The target is a type III toxin-antitoxin system toxin of the ToxN/AbiQ family, from Eubacteriales.

Target sequence: MSITCCYIKEQYFKEHSSFVKMLDPGNTAKQSHRSYLCLKITNDGNDYYLPLRNNLGADVRPYGRIGHSVPSASRSDAGLDYRYALIVNDSKYIEIPTTQKIPNKQWNKITADYNNIISEFTVYLSGFKKALKKNRINREALYRESSLINFTSELTS

Starting minibinder: MTKEELFEKLRAIDTTQSPAIIFEEAYILAAQYMKENGIPKAITDKVKAVFKRYDDIIHDPPSEADKLEGLIAALQKAFS

Every structure and change in binding described here is computed rather than measured.

## Mutant 1: A20D

The binder's A20, in helix 2, only grazes the target's R75, K101 and P103. Relative to the starting design, A20D is predicted to benefit binding. The aspartate forms a salt bridge with R75, so the gain probably comes from giving that positive side chain a negative partner. This mutant becomes the template, the best design so far and the base for further substitutions.

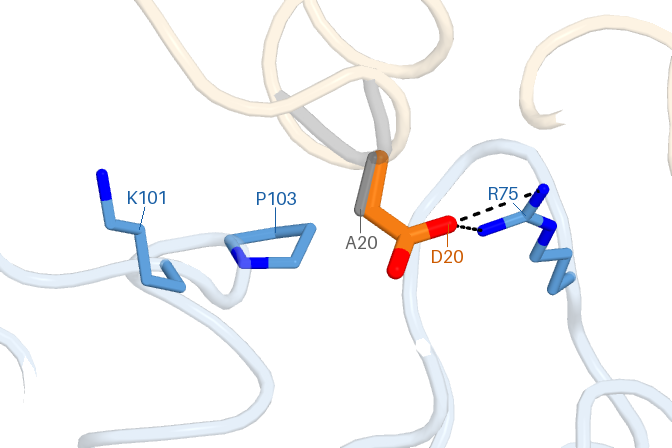
A20D beside the target's R75, K101 and P103, with the old side chain in gray, the new one in orange and target residues in blue. Each close-up shows one of several predicted models, with close polar atoms joined by dashes; the discussion ignores those that don't recur across predictions.

## Mutant 2: E24L

E24, also in helix 2, hydrogen bonds to the target's S72 and S74 and to the backbone of A73 and S74, while resting against S72, A73 and P103. In the prediction, E24L strongly disfavors binding. No reliable bound arrangement emerges. Leucine has no way to make those hydrogen bonds, which likely anchor the helix to this target loop. The template keeps E24.

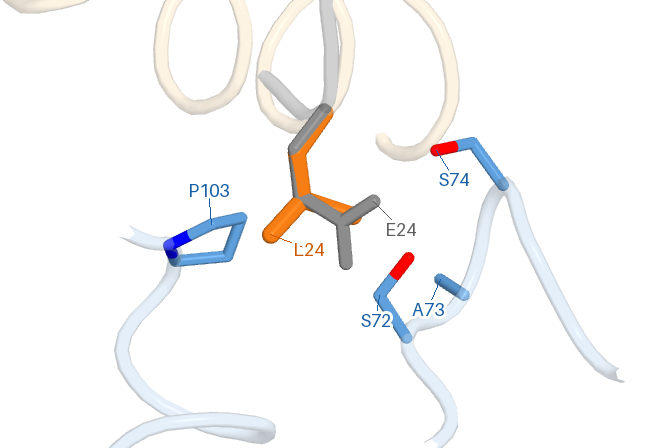
E24L overlaid on the template's pose, with the target's S72, A73, S74 and P103.

## Mutant 3: D20V

This substitution replaces the aspartate that pairs with the target's R75. For predicted binding, D20V is very harmful. Valine leans against the target's P103, but the salt bridge is gone, and a little nonpolar contact seems a poor trade for it. D20 stays.

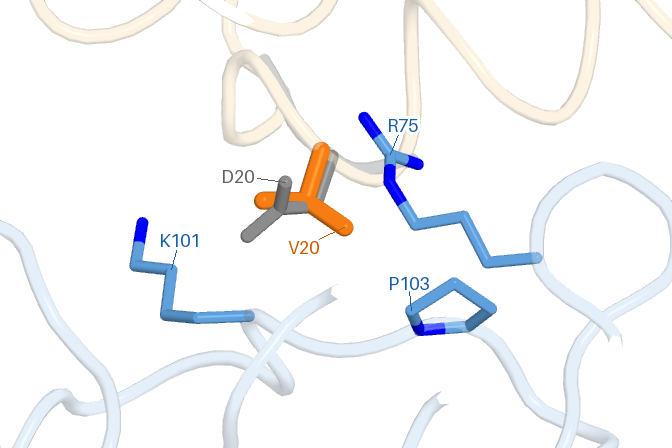
D20V with the target's R75, K101 and P103.

## Mutant 4: F23W

The ring of F23, in helix 2, lies against the target's S74 and R75. F23W sharply reduces modelled binding relative to the template. Despite its size, tryptophan hardly reaches either residue. The larger ring probably cannot settle where the phenyl ring does, and F23 is retained.

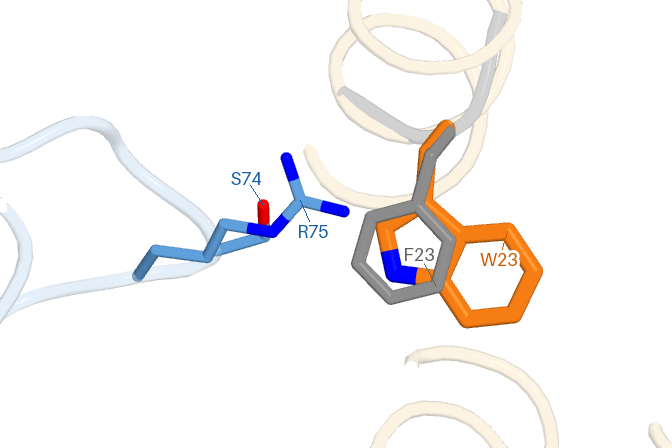
F23W with the target's S74 and R75.

## Mutant 5: D56A

D56, in helix 3, forms a salt bridge with the target's K30 in the starting design but only brushes it in the template. For D56A, the computed result is about level with the template. Alanine makes no consistent contact, while the binder's H59 now rests against the target's H33. Either D56 contributes little here or the new contact offsets its loss. The substitution is not carried forward.

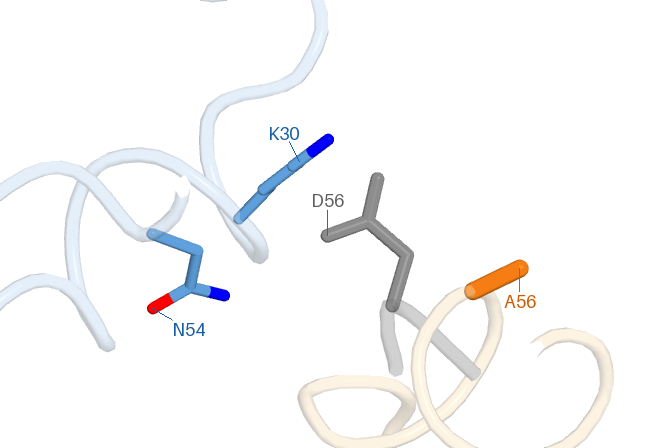
D56A with the target's K30 and N54.

## Mutant 6: H59Y

In the template, H59 of helix 3 sits at the edge of contact with the target's N54 and R75. With H59Y, the binder is predicted to grip the target better. Tyrosine packs against the target's K30 and H33 and hydrogen bonds to N54 and R75. Its longer reach appears to suit a spot offering both a surface for the ring and polar partners for the hydroxyl. The template now carries A20D and H59Y.

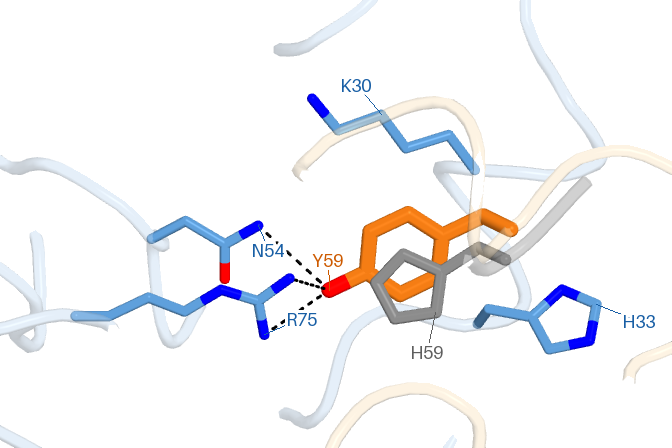
H59Y with the target's K30, H33, N54 and R75.

## Mutant 7: I28E

I28, in helix 2, sits against the target's A73. Relative to the template, I28E is expected to be detrimental to binding. Glutamate keeps only a faint contact with A73, whose methyl group offers nothing to a charge and is presumably better matched by isoleucine. I28 remains.

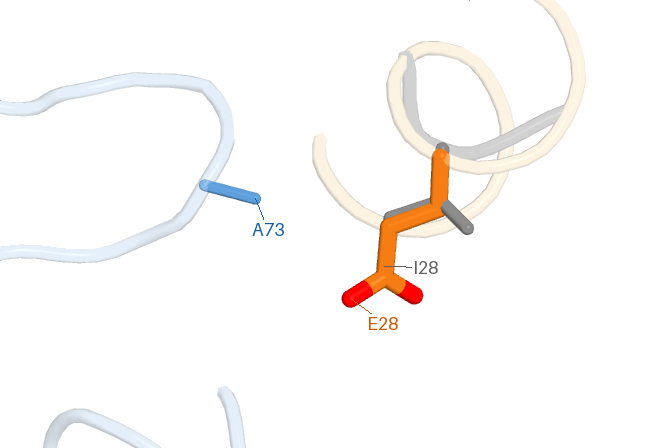
I28E with the target's A73.

## Mutant 8: Y27F

Y27, in helix 2, covers the target's A73 and S74, and this substitution removes only its hydroxyl. Y27F strongly disfavors binding in the model. The mutant has no dependable docked position. The contacts do not explain so large an effect, since the tyrosine shows no hydrogen bond to the target. The template keeps Y27.

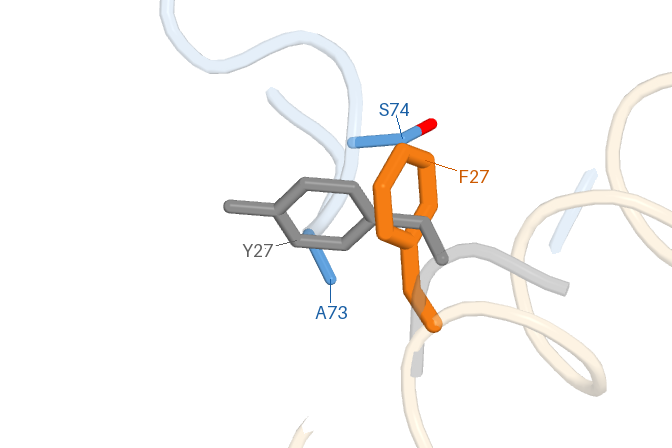
Y27F overlaid on the template's pose, with the target's A73 and S74.

## Mutant 9: Y27R

Here the same ring over the target's A73 and S74 gives way to a long, positively charged side chain. Y27R is predicted to do great harm to binding. Again the binder cannot be placed with confidence. Lost ring packing and a positive charge near the target's R75 may contribute, although Y27F suffers without either change. Tyrosine stays.

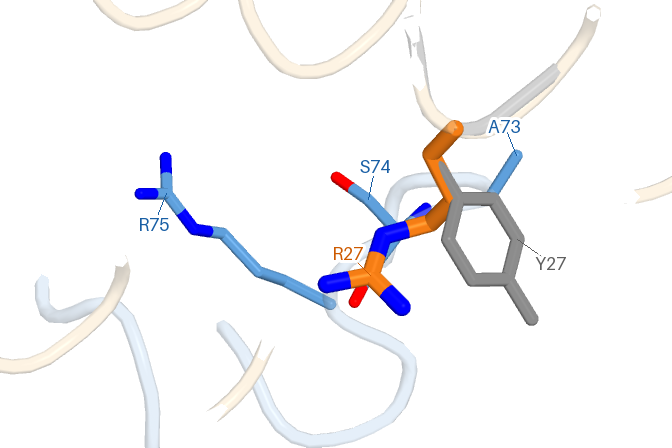
Y27R overlaid on the template's pose, with the target's A73, S74 and R75.

## Mutant 10: Y27K

Lysine offers a slimmer positive side chain in place of the tyrosine lying on the target's A73 and S74. Y27K greatly weakens predicted binding. It too leaves the complex uncertain. Taken together, the substitutions at 27 suggest a need for tyrosine in particular, ring and hydroxyl both, so the template is unchanged.

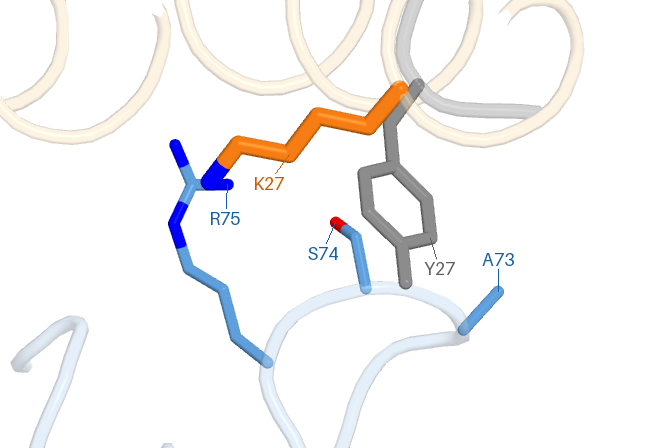
Y27K with the target's A73, S74 and R75.

## Mutant 11: I21E

I21, in helix 2, nestles against the target's K101, I102 and P103. The computed result for I21E is a loss relative to the template. Glutamate still touches K101 and I102 but loses P103, and it forms no salt bridge with the lysine. This stretch of loop seems to reward nonpolar packing more than an opposite charge. I21 is kept.

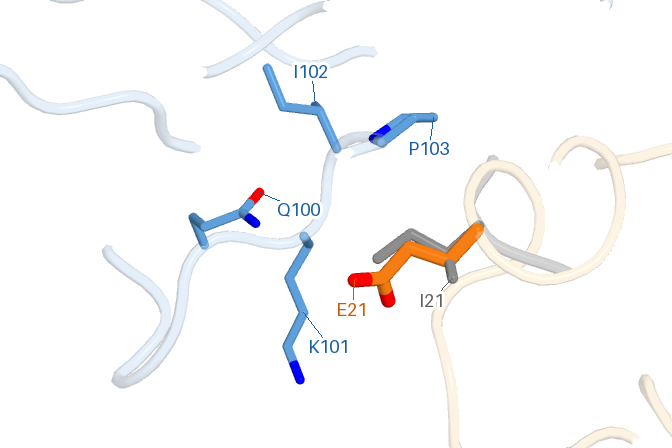
I21E with the target's Q100, K101, I102 and P103.

## Mutant 12: Y59S

Y59 rests on the target's K30 and H33 and hydrogen bonds to N54 and R75. With Y59S, the binder is expected to hold the target far less well. Serine makes no lasting contact. It has a hydroxyl too, but is probably too short to deliver it, and it has no ring to pack. The template keeps Y59.

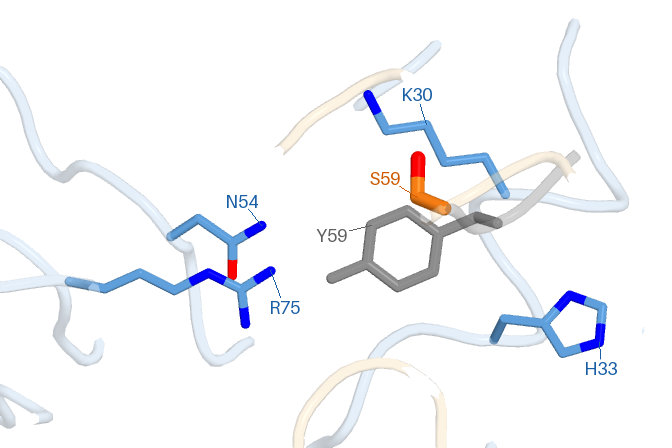
Y59S with the target's K30, H33, N54 and R75.

## Mutant 13: I28W

This mutant swaps the isoleucine touching the target's A73 for the bulkiest aromatic side chain. I28W is predicted to be highly detrimental to binding. Tryptophan finds no steady partner, and the binder's E24 loses its packing against the target's S72. The extra bulk may disturb how helix 2 sits on the loop. Along with I28E, this suggests that both size and nonpolar character matter, and I28 stays.

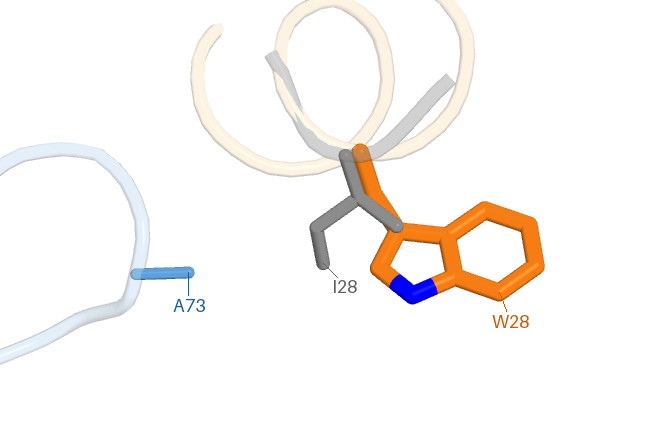
I28W with the target's A73.

## Mutant 14: E24H

Histidine, which can form hydrogen bonds, replaces the glutamate bonded to the target's loop from S72 to S74. In the model, E24H heavily disfavors binding. As with leucine, no convincing complex results. Polarity alone appears insufficient, and the loop likely needs the reach and geometry of glutamate's carboxylate. E24 is retained.

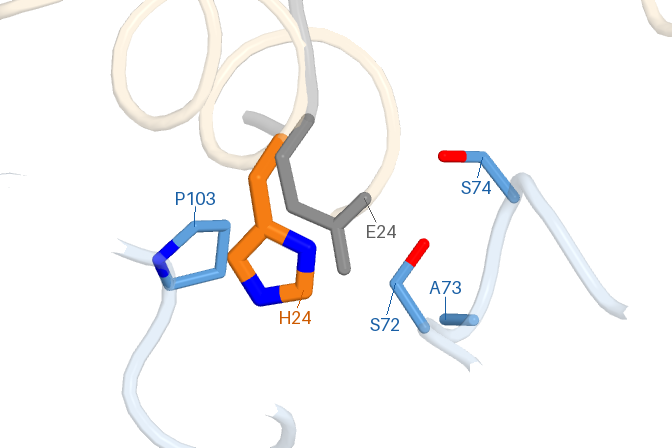
E24H overlaid on the template's pose, with the target's S72, A73, S74 and P103.

## Mutant 15: I21K

This substitution puts a positive charge where isoleucine meets the target's K101, I102 and P103. I21K is very damaging to predicted binding. Yet lysine keeps those contacts, also touches the target's Q100 and hydrogen bonds to its backbone, and the binder's D20 gains contact with P103. The contacts alone do not account for the loss. Any charge may be costly on this patch, and repulsion from K101 could explain why lysine fares worse than glutamate. I21 stays.

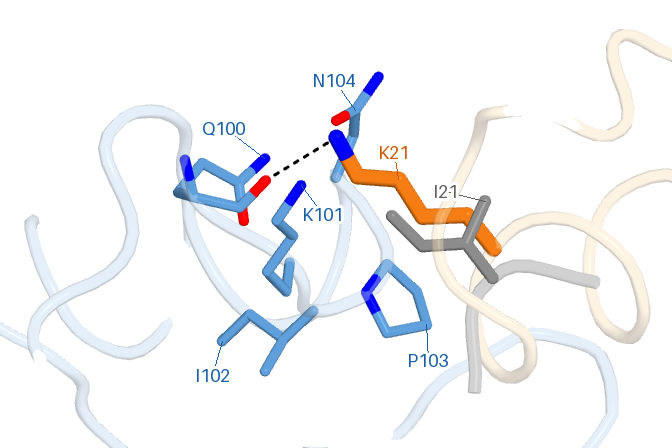
I21K with the target's Q100, K101, I102, P103 and N104.

## Mutant 16: D20N

Asparagine has nearly the shape of the aspartate paired with the target's R75, but no charge. D20N markedly reduces computed binding relative to the template. A hydrogen bond to R75 remains in place of the salt bridge. Since alanine, valine and asparagine all trail aspartate, the negative charge is probably what counts. D20 is kept.

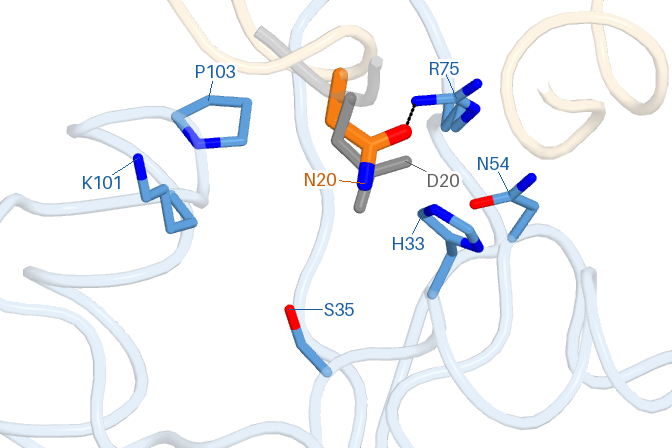
D20N with the target's H33, S35, N54, R75, K101 and P103.

## What this target wants

The best design overall is mutant 6, carrying A20D and H59Y. It is predicted to bind far better than the starting design, with a confidently modelled interface.

Final sequence: MTKEELFEKLRAIDTTQSPDIIFEEAYILAAQYMKENGIPKAITDKVKAVFKRYDDIIYDPPSEADKLEGLIAALQKAFS

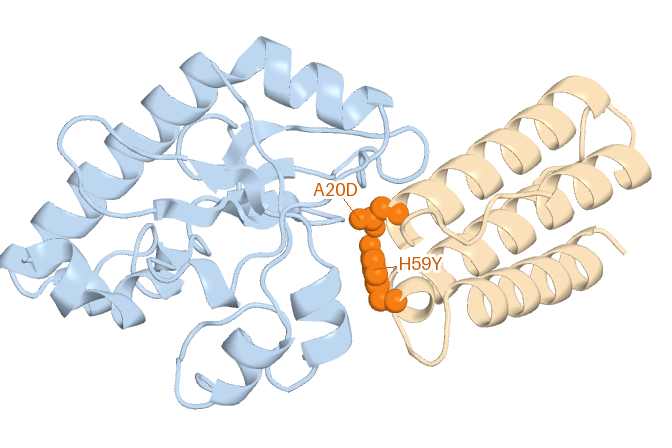
The final complex, with the target in pale blue, the binder in pale orange and the side chains that differ from the start as orange spheres.

The predictions favor a binder whose helix 2 fits closely against the target's loops. Around the target's S72 to R75, they call for glutamate at binder position 24 to hydrogen bond to side chains and backbone, phenylalanine at 23 and tyrosine at 27 to pack, and a negative charge at 20 to pair with R75. Isoleucine is preferred at 21, against the target's K101 to P103, and at 28, against A73.

On helix 3, they favor tyrosine at 59, which combines packing on the target's K30 and H33 with hydrogen bonds to N54 and R75. D56 pairs with K30 in the final model, though it looked dispensable before Y59 was added. The binder's S18, P19 and D55 also touch the target but are untested.

The predictions argue against charges at 21 and 28, positive side chains at 27, tryptophan at 23 or 28, a short side chain at 59, and leucine or histidine at 24. Even the conservative-looking D20N and Y27F carry large predicted costs, so a similar shape is no guarantee of a similar result at this interface.